# Editing a nanobody against a YdhG-like protein

The target is a bacterial YdhG-like domain-containing protein. Its site is mostly helical, with acidic side chains among nonpolar patches.

Target sequence: MSDLKTQPTGASVDAFIDGLDSERRREESRRLVEILRDVTGEEPEMWGEKIVGFGRYHYRYASGHEGDWMRIGFAPSKRHLSLYCMGGAADAHADILGRLGPHRTGSGCVYVTRLDRVDEGVLRELFEANLARLAATYDD

Starting nanobody (VHH) sequence: QLQLVESGGGLVQAGGSLRLSCTASGSVRSEGWFRQGPGKEREFVAYITVDTGATYYADSVKGRFTISRDNAKNTLYLQMNSLKSEDTAVYYCAANRLNGKYRLVWGKGTRVTVSS

Structure prediction before any mutation:
Amino acid sequence: MSDLKTQPTGASVDAFIDGLDSERRREESRRLVEILRDVTGEEPEMWGEKIVGFGRYHYRYASGHEGDWMRIGFAPSKRHLSLYCMGGAADAHADILGRLGPHRTGSGCVYVTRLDRVDEGVLRELFEANLARLAATYDD
Amino acid sequence: QLQLVESGGGLVQAGGSLRLSCTASGSVRSEGWFRQGPGKEREFVAYITVDTGATYYADSVKGRFTISRDNAKNTLYLQMNSLKSEDTAVYYCAANRLNGKYRLVWGKGTRVTVSS
């Protein structure tokens, strides 16, 4: 097993969010939890030390490596909010991303600096598109 | 229980058009079209949210397919233009229920065959 795999921990999401130094990041994180709880119907859980995830799916790479990952989630930091909402299909999200507001993409994530500068309705579209693509691949 | 019934599939020549319909028996939060071609995995085609009307498309159909919804009839549509042989598939309507965990409910599918 690779020591680099991020795993669910059972740590308190509320404690993690309350422990963030930035009031803006605390507020943004609580808002993202509200949005993602609503969109997914799932309760949040911590993945590793810094990622708040919703739902799970099982992947298997061509190499034979396999494991579990969150269906969707986020990680706050001082520089940005990392949104885990691409499902490996960044090109399929291009139209939605074009309407989102300021962001960057990379490493399977969408990065936003400030939540209040993105269109929340478009953000919900992005989250729903990600969930729909995962369902097509991993759900019966 | 929510049920989805697709219609409108058939045989069409390449370059032609078809319009698929899907009627839902209950309230949905969002709906979409998926398809499965011969010997292929099921793939996403298009998606729409009921409350905003916002749409999203797979790159393979962008510019050729249009998803829409008549909310009064609780009916989802897929207008398919400029059809290609690679669009041959069984097309499934899928919907996320209004409440609860995200979970797609699937229709039985409608077959689209594009002949050259």
């Amino acid at each position: 097993m690779s020591d680099l795999k991020t795993q669910p921990t059972g740590a308190s999401v509320d404690a993690f969010i309350d422990g963030l130094d930035s009031e803006r990041r605390r507020e943004e994180s609580r808002r993202l939890v509200e949005i993602l709880r609503d969109v997914t119907g799932e309760e949040p859980e911590m993945w590793g030390e810094k990622i708040v995830g919703f739902g799970r799916y099982h992947y298997r790479y061509a190499s034979g490596h396999e494991g579990d990952w969150m269906r969707i989630g986020f990680a706050p930091s001082k520089r940005h909010l990392s949104l885990y909402c691409m499902g490996g299909a960044a090109d399929a999200h291009a139209d939605i991303l074009g309407r989102l507001g300021p962001h960057r993409t990379g490493s399977g994530c969408v990065y936003v600096t400030r939540l209040d500068r993105v269109d929340e309705g478009v953000l919900r579209e992005l989250f729903e598109a990600n969930l729909a693509r995962l369902a097509a691949t991993y759900d019966d | 229980q929510l049920q989805l019934v697709e219609s409108g599939g058939g045989l069409v020549q390449a370059g032609g058009s078809l319009r698929l319909s899907c009627t839902a028996s209950g309230s949905v939060r969002s709906e979409g079209w998926f398809r499965q071609g011969p010997g292929k995995e099921r793939e996403f085609v298009a998606y729409i949210t009921v409350d905003t009307g916002a749409t999203y498309y797979a790159d393979s159909v962008k510019g050729r397919f249009t998803i829409s919804r008549d909310n009064a009839k609780n009916t989802l549509y897929l207008q398919m233009n400029s059809l290609k042989s690679e669009d041959t598939a069984v097309y499934y309507c899928a919907a996320n229920r209004l409440n609860g965990k995200y979970r797609l409910v699937w229709g039985k599918g409608t077959r689209v065959t594009v002949s050259s």

All structures and binding effects here are computed predictions, not measurements. Numbering runs sequentially along each chain, without an antibody scheme. Every edit is made in the binder, on the best design so far, called the parent.

## T49I

Problem: Binder T49 only grazes target E128. Is T49I a predicted improvement over the parent?

Solution: Yes, and it becomes the parent. I49 rests against target E125 and E128, while binder R42 gains a salt bridge to target D140. The larger nonpolar side chain probably covers the glutamates' carbon stems better.

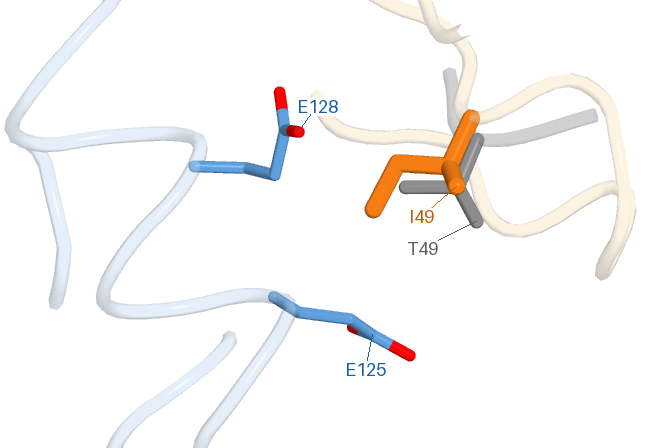
T49I is shown with the old side chain gray, the new one orange, and target E125 and E128 blue. In every panel, a dashed line is a polar contact in that particular model; a bond that most other predictions lack is treated as absent in the text.

## Y102R

Problem: Binder Y102 lies against target T40, L131 and A132, hydrogen-bonding to the backbones of T40 and A132. Would Y102R be expected to lose grip?

Solution: Yes, its predicted grip loosens greatly, so the parent stays. No reliable pose emerges. Arginine may suit this partly nonpolar spot poorly, despite the target's many acids.

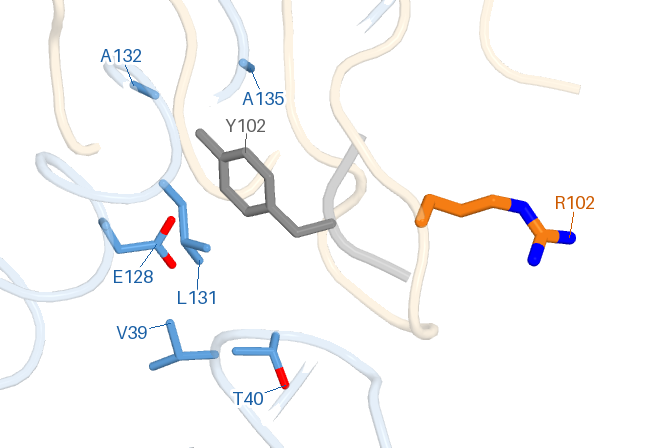
Y102R is shown with target T40, L131 and A132.

## Y47V

Problem: Binder Y47 contacts target A132. Is modelled binding with Y47V tighter, looser or the same?

Solution: Much looser, and the edit is dropped. The variant cannot be placed with confidence, but valine is plausibly too short to replace the ring against the helix.

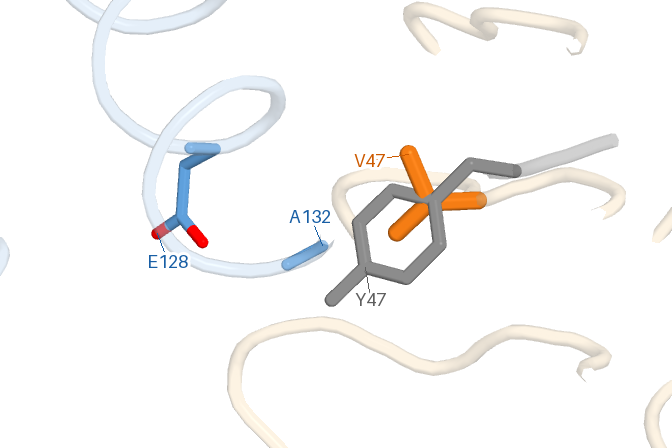
Y47V is shown with target E128 and A132.

## R29K/A54S

Problem: Binder R29 forms a salt bridge with target D38, and binder A54 touches target E125. Which way does R29K/A54S shift predicted affinity?

Solution: Neither way appreciably, and the parent stays. K29 hydrogen-bonds to the backbone of target D38, and S54 adds a hydrogen bond to target E125. Both conservative edits may be neutral, or their effects may cancel.

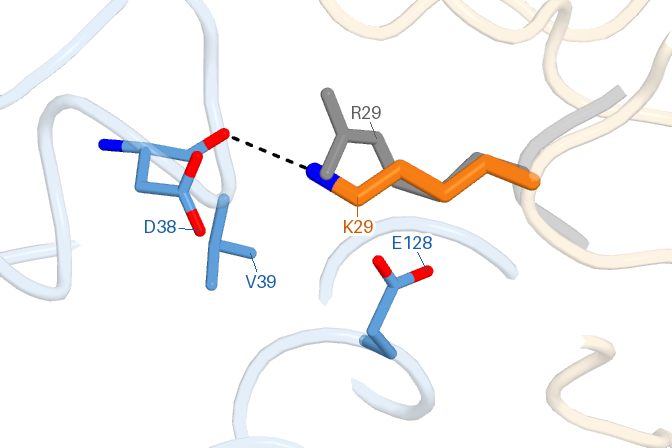
R29K is shown with target D38, V39 and E128.

## K101T

Problem: Binder K101 lies against target E42 and forms a salt bridge with it. Does K101T improve predicted binding?

Solution: No, it is a step backward and is discarded. T101 still touches target E42 but has no charge, so the lost salt bridge is the likely cost in this parent.

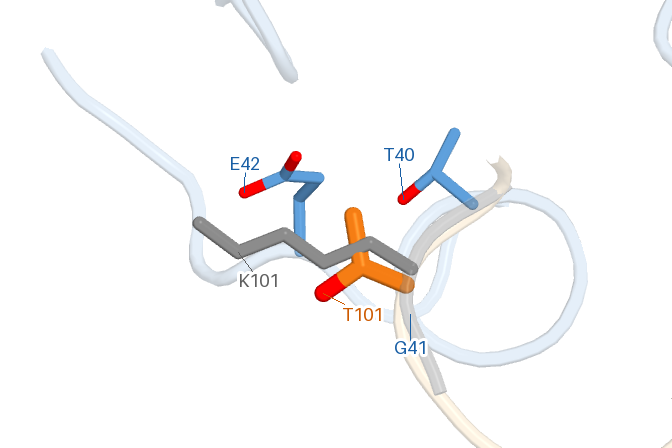
K101T is shown with target T40, G41 and E42.

## A54S/Y102L/R103K

Problem: Binder A54 touches target E125, binder Y102 sits on target T40, L131 and A132, and binder R103 has no stable partner. Would A54S/Y102L/R103K lose grip in the model?

Solution: No, its predicted grip tightens, and all three edits carry forward. S54 hydrogen-bonds to target E125. L102 keeps the backbone bond to target T40 and nestles among T40, E42, G55, R71 and L131. K103 meets target D139 and pairs with the charge of D140.

Elsewhere, binder R29, L104 and W106 gain contacts with target E128, D139 and A135, respectively. These gains may outweigh binder K101 losing its salt bridge, but no single edit can take the credit.

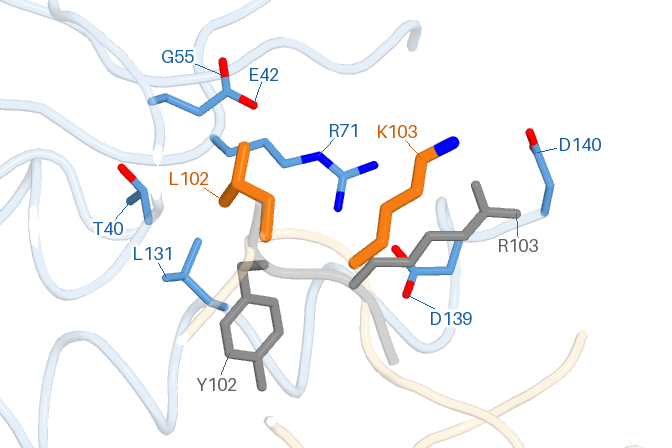
Y102L/R103K is shown with target T40, E42, R71, L131, D139 and D140.

## R29H/S54D/K101H

Problem: Binder R29 forms salt bridges with target D38 and E128, binder S54 hydrogen-bonds to target E125, and binder K101 brushes target V39 and T40. What is the predicted verdict on R29H/S54D/K101H: tighter, looser or the same?

Solution: Far looser, with no dependable pose, so the parent stays. Replacing positive side chains with mostly neutral histidines while adding an acid probably suits this acidic surface badly.

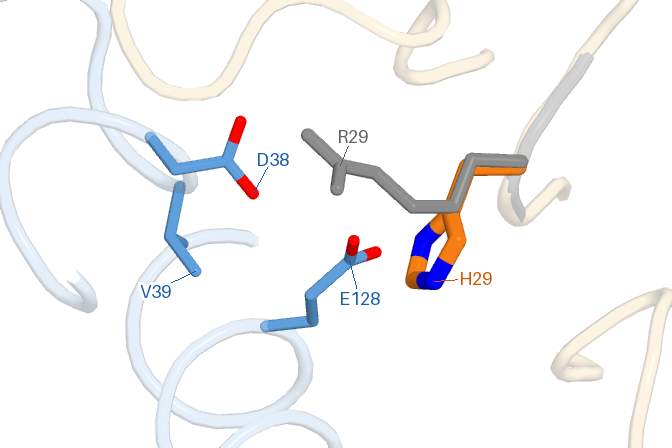
R29H, laid onto the parent's pose, is shown with target D38, V39 and E128.

## R29V/K103R

Problem: Binder R29 pairs with target D38 and E128, while binder K103 engages target D139 and D140. Predict the direction in which R29V/K103R shifts affinity.

Solution: Downward; predicted affinity drops steeply, and the variant is set aside. Its pose is uncertain. Valine's lack of reach and charge is the likelier cause, since earlier parents carry R103, though neither edit is tested alone.

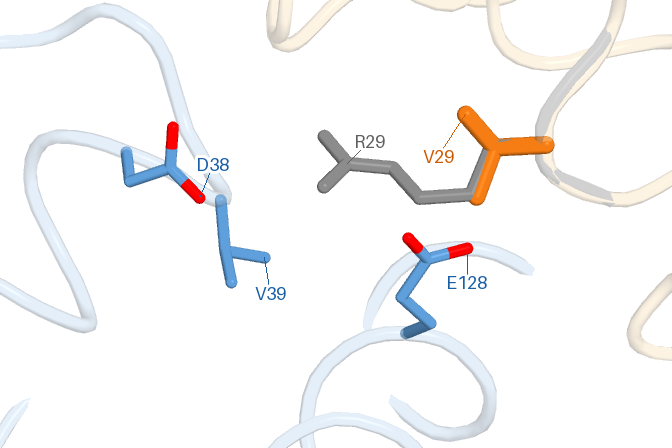
R29V, laid onto the parent's pose, is shown with target D38, V39 and E128.

## R29H/Y56L

Problem: Binder R29 bridges to target D38 and E128, and binder Y56 touches target I96 and hydrogen-bonds to E125. Is R29H/Y56L expected to improve on the parent?

Solution: No, it is a large step backward and is not kept. H29 makes only a hydrogen bond to target E128, and L56 contacts target I96, E125 and A129. Binder W106 loses target A135 and D139. The missing salt bridges and the missing ring may both contribute.

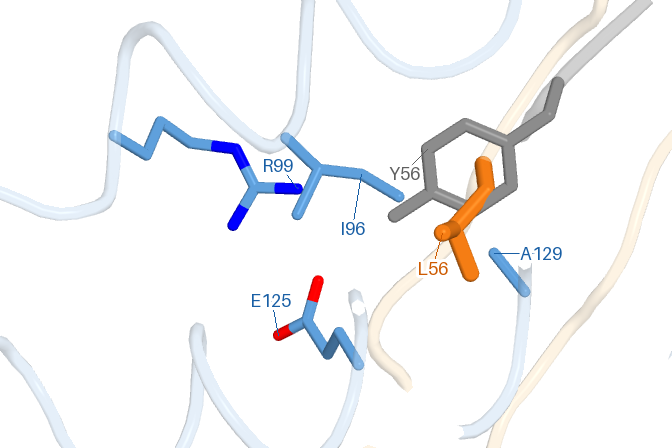
Y56L is shown with target I96, E125 and A129.

## R29H/S54R/L102F

Problem: Binder R29 pairs with target D38 and E128, binder S54 bonds to target E125, and binder L102 fills the niche around target T40, R71 and L131. Would R29H/S54R/L102F be expected to lose grip?

Solution: Yes, its predicted grip loosens sharply, and the parent stands. Without a trustworthy pose, lost charge at binder position 29 and crowding at 54 or 102 are only possibilities.

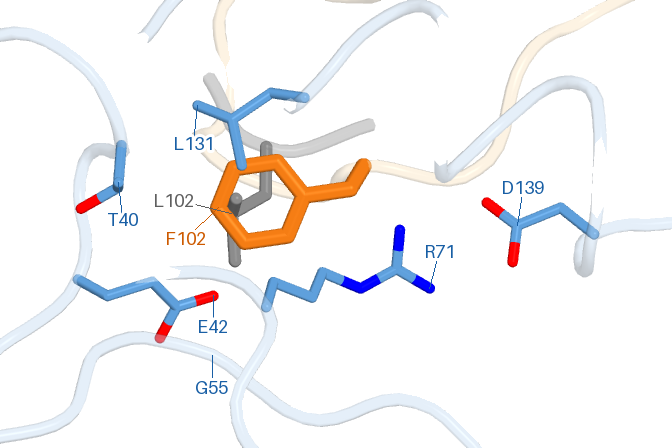
L102F is shown with target T40, E42, R71 and L131.

## L104K

Problem: Binder L104 rests on target A135, and its backbone hydrogen-bonds to target D139. Is computed binding with L104K tighter, looser or the same?

Solution: Much looser, so leucine stays. No convincing pose is found. A charged side chain probably pays to shed water against the nonpolar alanine.

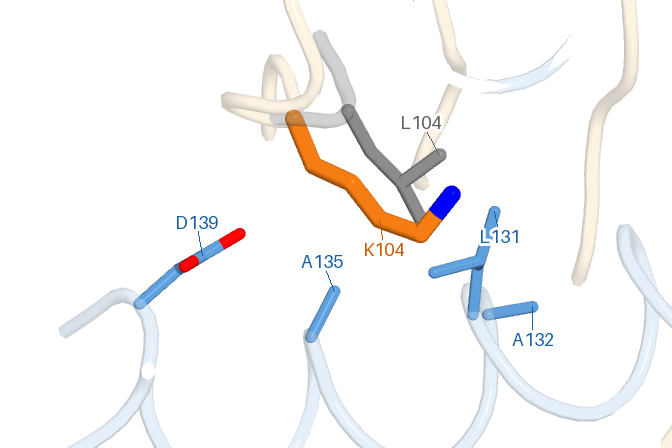
L104K is shown with target L131, A132, A135 and D139.

## N96R

Problem: Binder N96 scarcely reaches target E128. Which way should N96R move affinity?

Solution: Upward; predicted affinity rises, making this the parent. R96 lies against target T40 and hydrogen-bonds to the backbones of V39 and T40. Arginine's long reach to these backbone oxygens seems to outweigh the hydrogen bonds lost by binder S30, S54 and Y56.

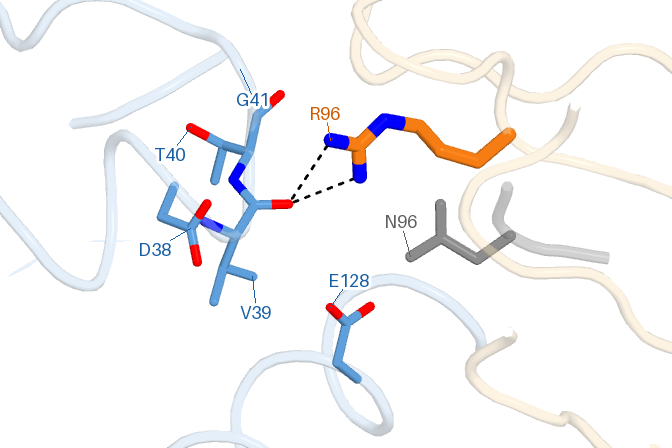
N96R is shown with target V39, T40 and E128.

## R29Q/L102I/L104I

Problem: Binder R29 contacts target D38 and V39 and forms a salt bridge with E128. Binder L102 touches target T40, E42, R71 and L131, and binder L104 meets target A135 and D139. Is R29Q/L102I/L104I a predicted improvement?

Solution: No, it is a major setback, and the parent remains. Q29 hydrogen-bonds to target V39 and E128, I102 keeps the same neighbours, and I104 loses the backbone bond to target D139. Other contacts come and go. Lost charge or isoleucine's branching near the backbone may matter, but the contacts do not explain so large a drop.

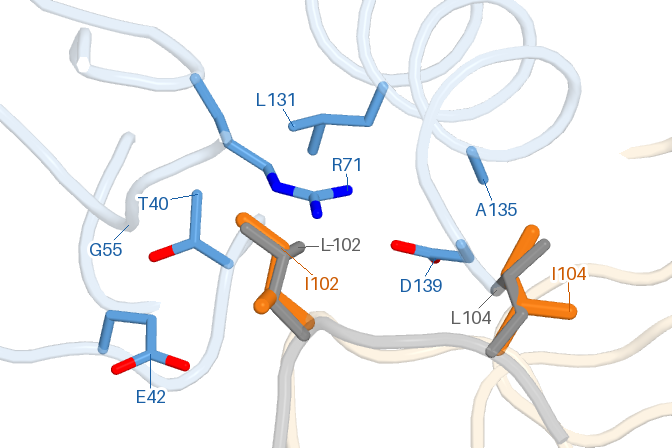
L102I/L104I is shown with target T40, R71, L131, A135 and D139.

## Y56P/L102D/L104Y

Problem: Binder Y56 covers target I96 and A129, binder L102 sits among target T40, E42, R71 and L131, and binder L104 meets target A135 and D139. Would Y56P/L102D/L104Y lose grip in the model?

Solution: Yes, its predicted grip weakens greatly, and it is discarded. P56 retains only target I96. D102 forms a salt bridge with target R71 but sits near the like charge of E42. Y104 touches target A132 and A135 but loses the bond to D139. Charge repulsion and reduced packing at binder position 56 plausibly contribute.

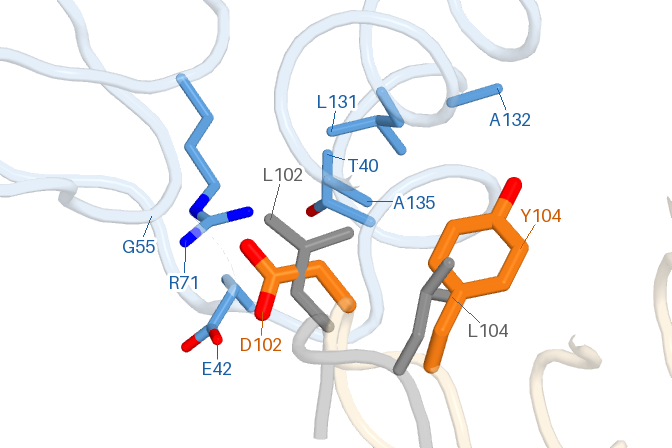
L102D/L104Y is shown with target E42, R71, A132 and A135.

## Y56F/G100R

Problem: Binder Y56 lies on target I96 and A129, and binder G100 skims target T40 and G41. Predict how Y56F/G100R shifts affinity.

Solution: Upward; predicted affinity rises, and both edits are kept. F56 retains its partners, and both it and binder S54 now press against target E125. R100 only brushes target D38, T40 and G41. Closer ring packing or longer-range attraction to the acidic surface could be responsible.

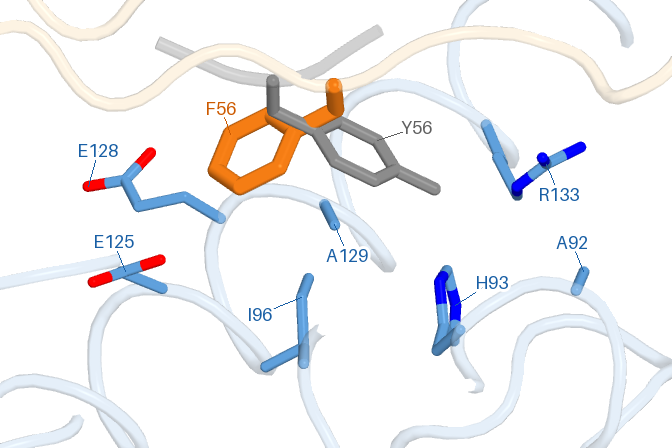
Y56F is shown with target I96, E125 and A129.

## What this target wants

The best design carries T49I/A54S/Y56F/N96R/G100R/Y102L/R103K. It has a confidently modelled interface and is predicted to bind far better than the start.

Final sequence: QLQLVESGGGLVQAGGSLRLSCTASGSVRSEGWFRQGPGKEREFVAYIIVDTGSTFYADSVKGRFTISRDNAKNTLYLQMNSLKSEDTAVYYCAARRLNRKLKLVWGKGTRVTVSS

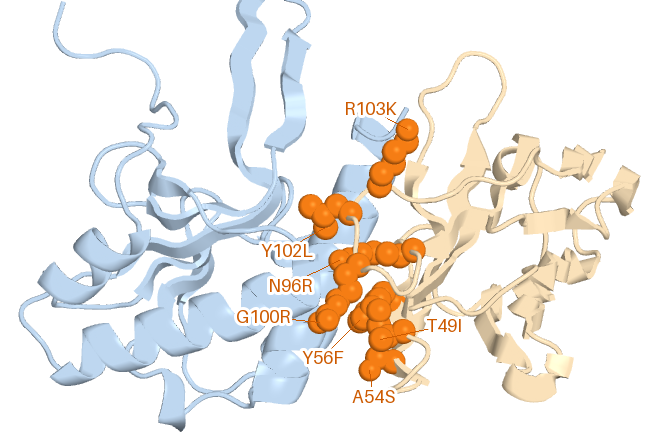
The final complex shows the target in pale blue and the binder in pale orange, with side chains changed from the start as orange spheres.

The predictions favor long, positive side chains at binder positions 29 and 96, reaching the target's backbone from D38 to T40 and its acidic E128. Arginine serves at both, and lysine appears tolerable at 29.

They also favor nonpolar packing: binder Y47 on target A132, binder I49 on target E128, binder F56 on target I96, E125 and A129, binder L102 beside target L131, and binder L104 on target A135. Support for F56 and L102 comes only from combined edits.

The predictions argue against shrinking binder position 47 to valine, putting positive charge at 102 or 104, or removing K101 while it holds a salt bridge. Every variant without a positive residue at 29 also fares far worse, though always alongside other edits. On this acidic target, positive charge appears useful where it meets polar partners and costly where it displaces nonpolar packing.